Scientist: The target is an NTF2-related export protein-like sequence from Teleopsis dalmanni, possibly a single domain, and the binder is a nanobody.

Target: MDPALKEQMSHQIADSFTKSYYGAMDKSREKVIDFYMDGFMIDWNEEYFRERETAQDFLLHKTPESEHEITSIMPVVKTTEKVKGITSMSVNAMGNVHYKGLGVKVFYQDFHLVKMGNDWKIYSTILRD

Starting nanobody: QVQLVESGGGLVQAEGSLRLSCLVSGDTIEYRAVGWYRQAPGKQREFVARIRLTGIIEYADSVRGRFTISKDNSKKTLYLQMGSLQPEDTAVYYCRLRGFDAYWGQGTQVTVSS

With both chains numbered sequentially, where is the site?

Colleague: It spans the target's W44 to F49, helix residue F58, loop K62 to P64, L102, K105 to Y108, R128 and D129. All structures and effects on binding here are model predictions, not laboratory measurements.

Scientist: What does the nanobody mutation L53->M do in CDR2?

Colleague: Predicted binding is improved, making this the current lead. Leucine rests against the target's E47 and F58. Methionine keeps those contacts and also reaches W44, probably because it is longer and more flexible.

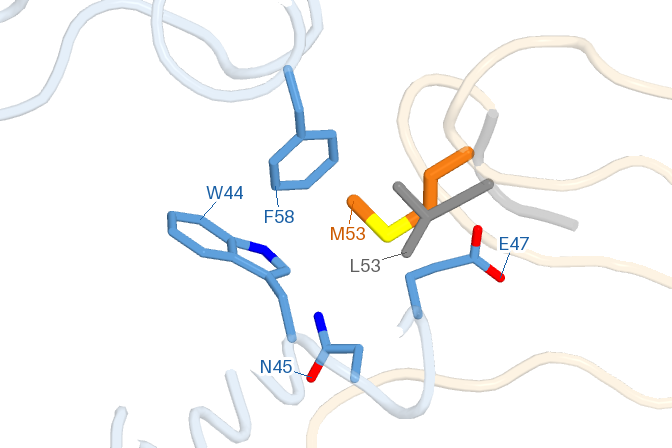
L53->M beside target W44, E47 and F58, with the old side chain gray, the new one orange and target residues blue. In every panel, a dashed line is a polar contact in that particular model; the text counts only contacts that most of the models share.

Scientist: And R52->H next door?

Colleague: That design is far inferior by the score. Arginine's salt bridge to target E47 becomes a hydrogen bond from the mostly neutral histidine. The nanobody's R98 picks up a salt bridge to E47 but leaves target N45, apparently a poor trade here.

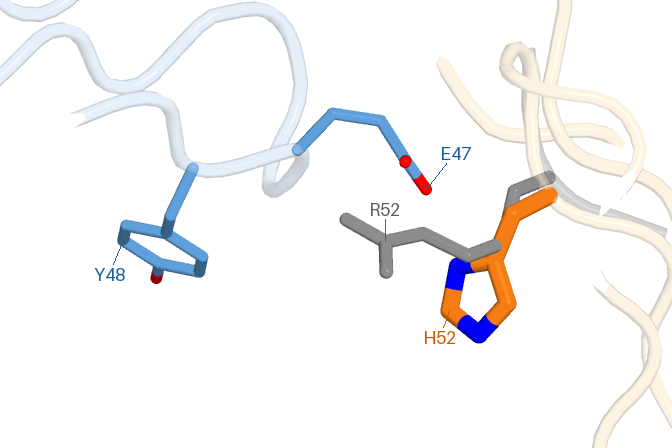
R52->H with target E47 and Y48.

Scientist: How about R96->K in CDR3?

Colleague: It is superior by the score and becomes the current lead. Arginine forms a salt bridge with target E46, whereas lysine has no lasting target contact. The nanobody's M53 gains a backbone hydrogen bond to target E47, though the contacts don't fully explain the benefit.

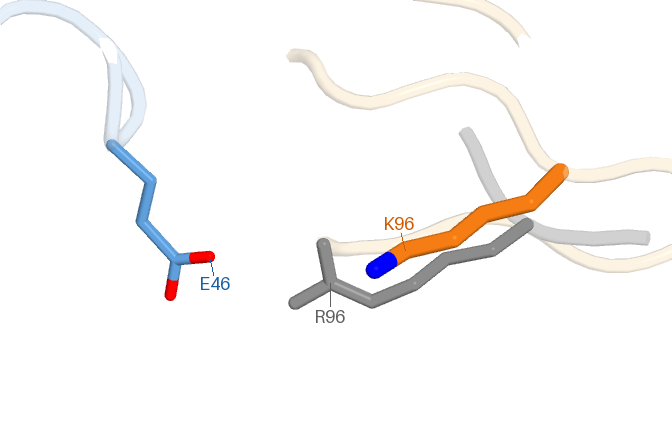
R96->K with target E46.

Scientist: What about T28->N, M53->A and G99->S together?

Colleague: Predicted binding is greatly reduced. Position 28 in CDR1 still meets target L102, and 99 in CDR3 still grazes N45 and D129. Alanine at 53 keeps F58 but loses W44 and E47, making it the likeliest cause, though it isn't isolated.

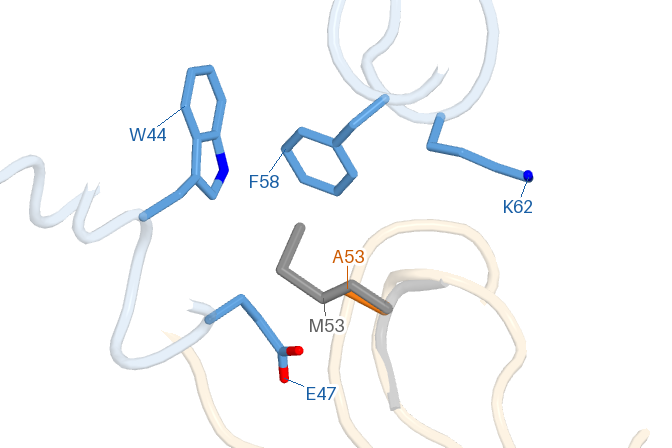
M53->A with target W44, E47, F58 and K62.

Scientist: And F100->L in CDR3?

Colleague: The design is inferior by the score. Leucine stays against the target's R128 and D129 but loses phenylalanine's contact with Y108 and its backbone hydrogen bond with D129. A broad aromatic ring seems to cover this patch better.

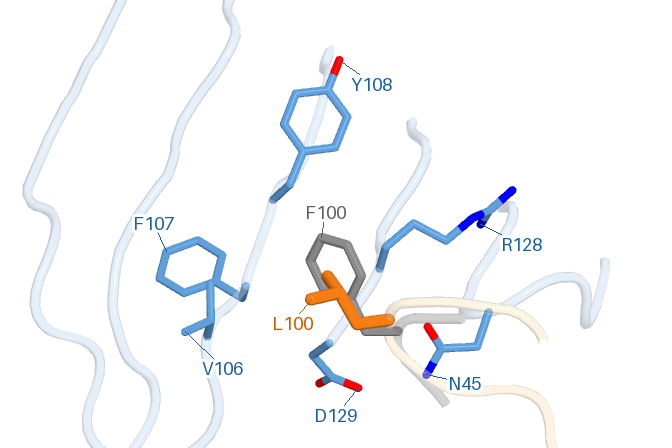
F100->L with target Y108, R128 and D129.

Scientist: What does R52->H do now that K96 is present?

Colleague: Again, predicted binding is sharply reduced. Arginine lies against target E47 in the current lead, but with histidine the model cannot place the nanobody reliably, so there are no new contacts to interpret.

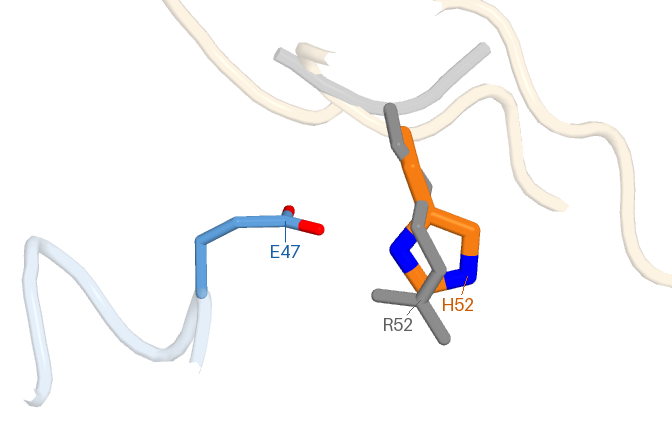
R52->H with target E47.

Scientist: How does R32->L fare in CDR1?

Colleague: It is far inferior by the score. Arginine, though close to the target's positive K105, forms a salt bridge with D129 and hydrogen-bonds to its backbone. Leucine can do neither and only brushes K62. The nanobody shifts, pulling its D27 off target K105 and its T28 off L102, which suggests R32 anchors this loop.

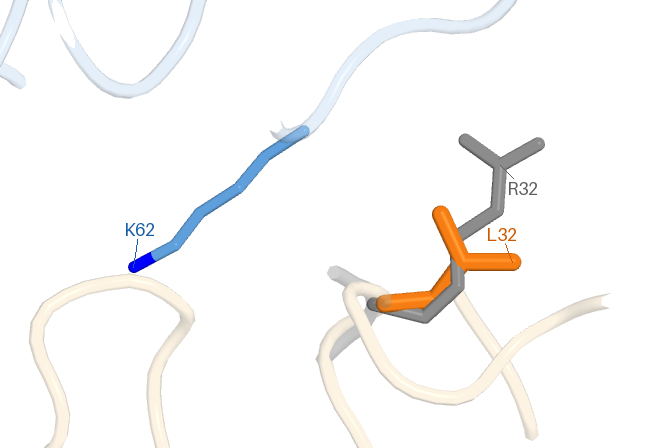
R32->L with target K62, the old binder superimposed on the new pose.

Scientist: And Y31->F with A33->K, both in CDR1?

Colleague: Predicted binding is improved, and the pair joins the current lead. Phenylalanine keeps tyrosine's packing on the target's K62, T63 and P64 but lets go of L102. Lysine reaches further than alanine, which has no stable contact, and hydrogen-bonds to the backbone of target E46. Its charge should suit that acidic stretch, but either mutation could be responsible.

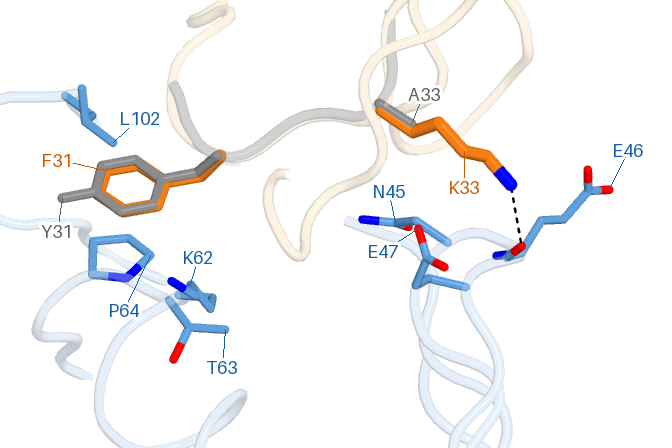
Y31->F and A33->K with target E46, K62, T63, P64 and L102.

Scientist: What happens with M53->R?

Colleague: By the score, it is far inferior. Arginine adds hydrogen bonds to target T63 and the K62 backbone but loses W44. The nanobody's G26 also loses its backbone hydrogen bond to target K105, and its F31 leaves T63. The new polar contacts apparently don't compensate, and a charge may sit poorly beside these aromatic residues.

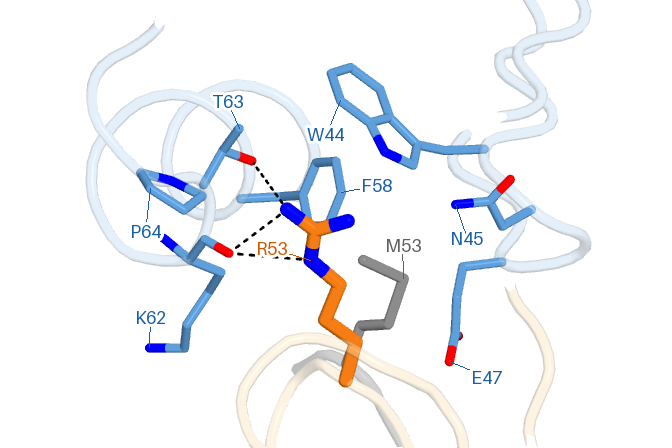
M53->R with target W44, F58, K62 and T63.

Scientist: What about T54->W in CDR2 with G99->Q and F100->D?

Colleague: Predicted binding is much reduced, and no trustworthy pose emerges. In the current lead, T54 rests on target F49 and F100 covers V106, Y108, R128 and D129. Tryptophan and glutamine may crowd the interface, while aspartate replaces a ring with negative charge near D129. Their effects can't be separated.

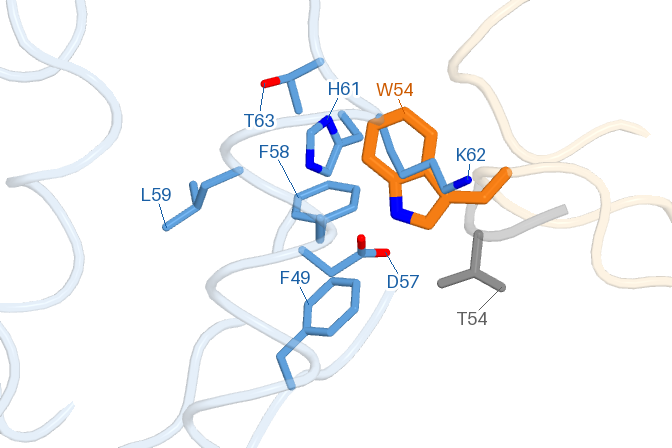
T54->W with target F49 and F58, overlaid on the earlier design's pose.

Scientist: And F31->S, K33->N and R98->H?

Colleague: This design is far inferior by the score, and its placement is uncertain. Serine removes the ring lying on the target's K62 to P64 loop. The other mutations strip positive charge from around target E46, where K33 makes a hydrogen bond and R98 a salt bridge. Any of these losses could matter.

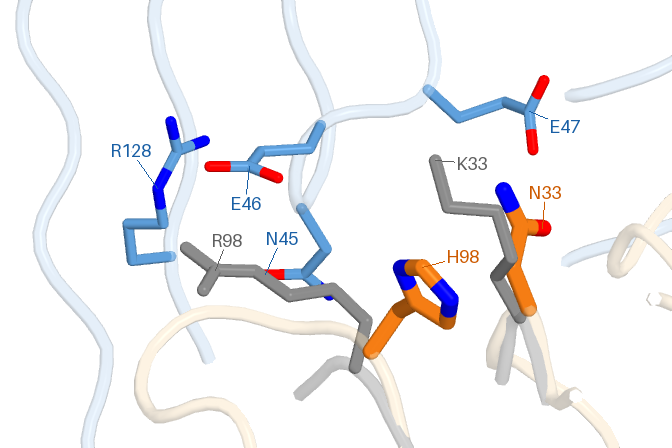
R98->H and K33->N with target N45, E46 and E47, overlaid on the earlier design's pose.

Scientist: How about D27->K, F31->K and M53->K?

Colleague: Predicted binding is heavily reduced, with no dependable pose. D27 in CDR1 forms a salt bridge with target K105, which lysine would be expected to repel. The other lysines replace hydrophobic packing near the target's positive K62, so they may contribute too.

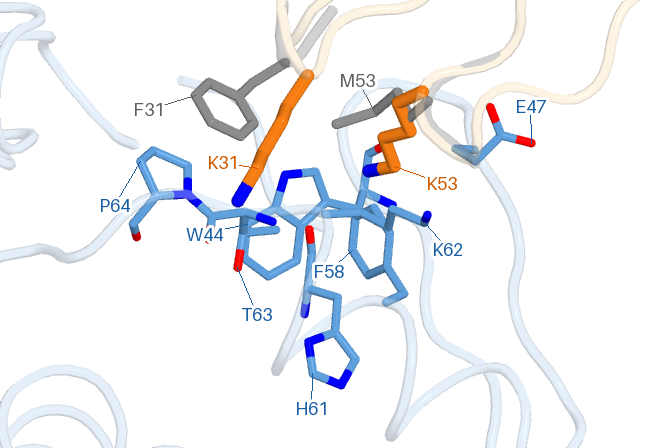
M53->K and F31->K with target W44, F58 and K62, overlaid on the earlier design's pose.

Scientist: What do M53->W and G99->Y do?

Colleague: They give a design far inferior by the score, which the model can't position confidently. Methionine fits against the target's W44, E47 and F58, and glycine just skims N45, R128 and D129. Rigid rings may be too bulky at one or both places.

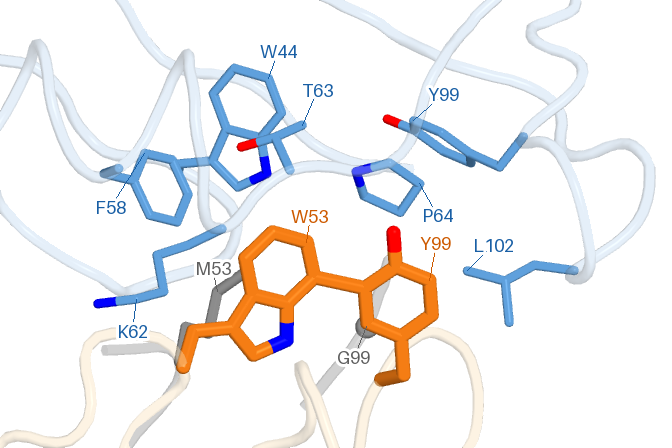
M53->W and G99->Y with target W44, F58, K62 and L102.

Scientist: And R52->L, T54->I and R98->Y?

Colleague: Predicted binding is greatly reduced, and the pose is unresolved. The arginines form salt bridges with the target's E47 and E46, which leucine and tyrosine cannot. That plausibly hurts, although isoleucine replacing threonine against target F49 may share the blame.

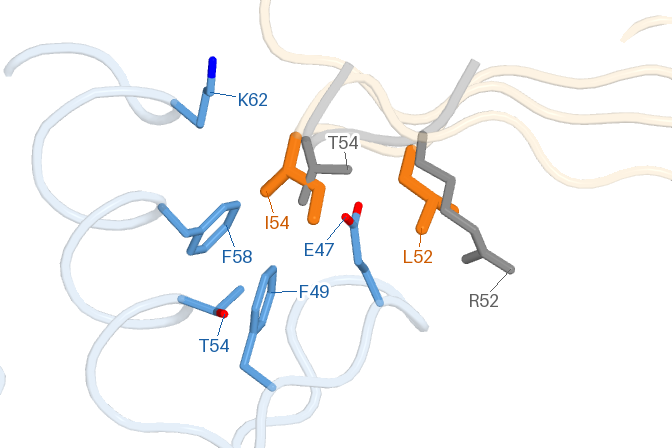
T54->I and R52->L with target E47, F49 and F58.

Scientist: What about F31->Y, R32->L and F100->G?

Colleague: The result is far inferior by the score, without a credible pose. Tyrosine is tolerated at 31 in earlier designs, so suspicion falls on the others. Leucine forfeits the salt bridge to target D129, and glycine removes the ring against V106 and Y108.

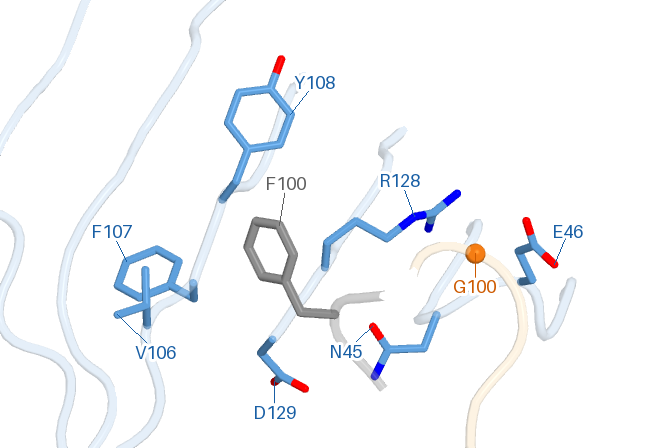
F100->G with target V106, Y108, R128 and D129, overlaid on the earlier design's pose.

Scientist: And G99->D alone?

Colleague: Predicted binding is sharply reduced, with no reliable placement. Glycine only lightly touches the target's N45, R128 and D129. Aspartate may be repelled by D129, lack room or restrict the loop's backbone.

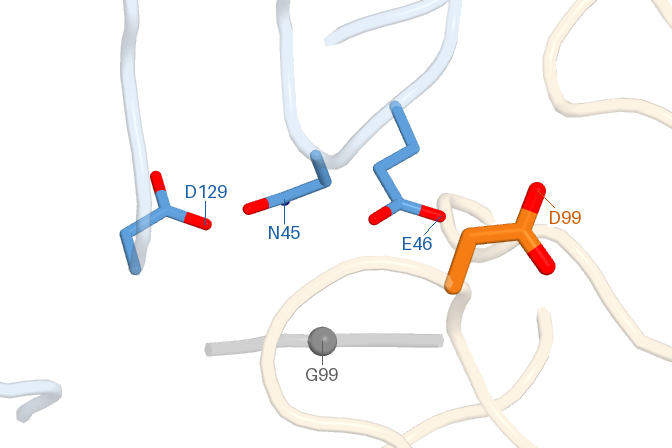
G99->D with target N45, E46 and D129, overlaid on the earlier design's pose.

Scientist: How about G26->Q in CDR1 with R52->H and R98->K?

Colleague: The design is superior by the score and becomes the current lead. Glutamine keeps glycine's backbone hydrogen bond to target K105. Histidine trades the E47 salt bridge for a hydrogen bond, and lysine at 98 stays against N45 and E46 without arginine's salt bridge. The nanobody's K33 now packs on target E47. Since R52->H alone fares badly, its effect appears to depend on its neighbors, perhaps K33 or K98. The contacts don't settle which mutation helps.

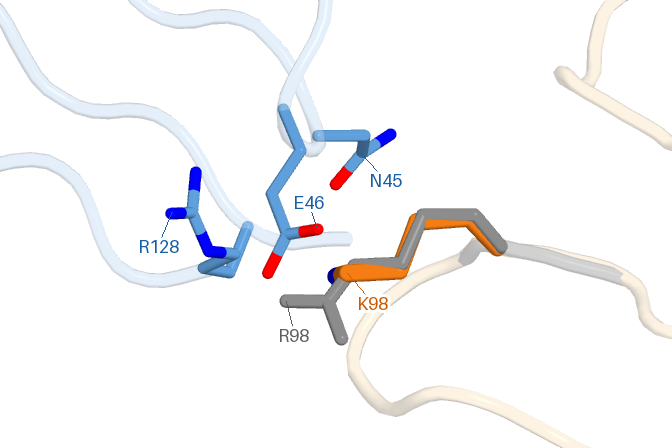
R98->K with target N45, E46 and R128.

Scientist: Which design is best overall?

Colleague: That one, with a confidently modelled interface and predicted binding far improved over the start. It carries G26->Q, Y31->F, A33->K, R52->H, L53->M, R96->K and R98->K.

Final nanobody: QVQLVESGGGLVQAEGSLRLSCLVSQDTIEFRKVGWYRQAPGKQREFVARIHMTGIIEYADSVRGRFTISKDNSKKTLYLQMGSLQPEDTAVYYCKLKGFDAYWGQGTQVTVSS

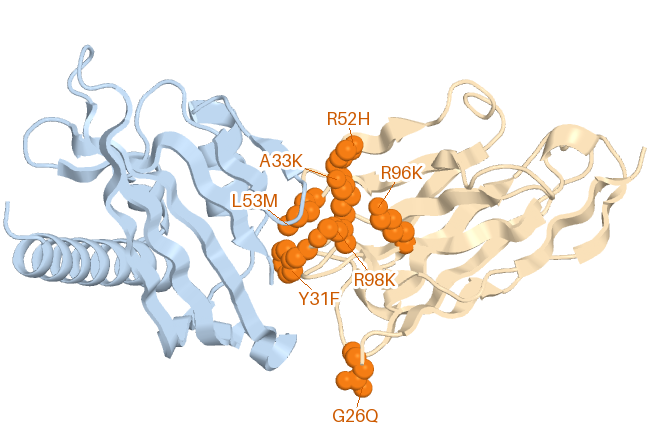
The final complex, with the target pale blue, the binder pale orange and side chains that differ from the start as orange spheres.

Scientist: So what does this target want from a binder?

Colleague: The predictions favor arginine at nanobody position 32 for target D129, flexible, hydrophobic methionine at 53 against W44 and F58, and phenylalanine at 100 over V106 and Y108. The best design also keeps aspartate at 27 opposite K105, an aromatic ring at 31 on the K62 to P64 loop, and threonines at 28 and 54 against L102 and F49.

Around the target's acidic E46 and E47, they favor basic or hydrogen-bonding side chains at 33, 52 and 98, judged as a group, since more salt bridges do not always help. They argue against charge at 53, a smaller side chain at 100, leucine at 32 and aspartate in place of glycine at 99. Designs that shrink 53 or add large rings at 53, 54 or 99 also fare poorly, though those mutations appear only in combinations.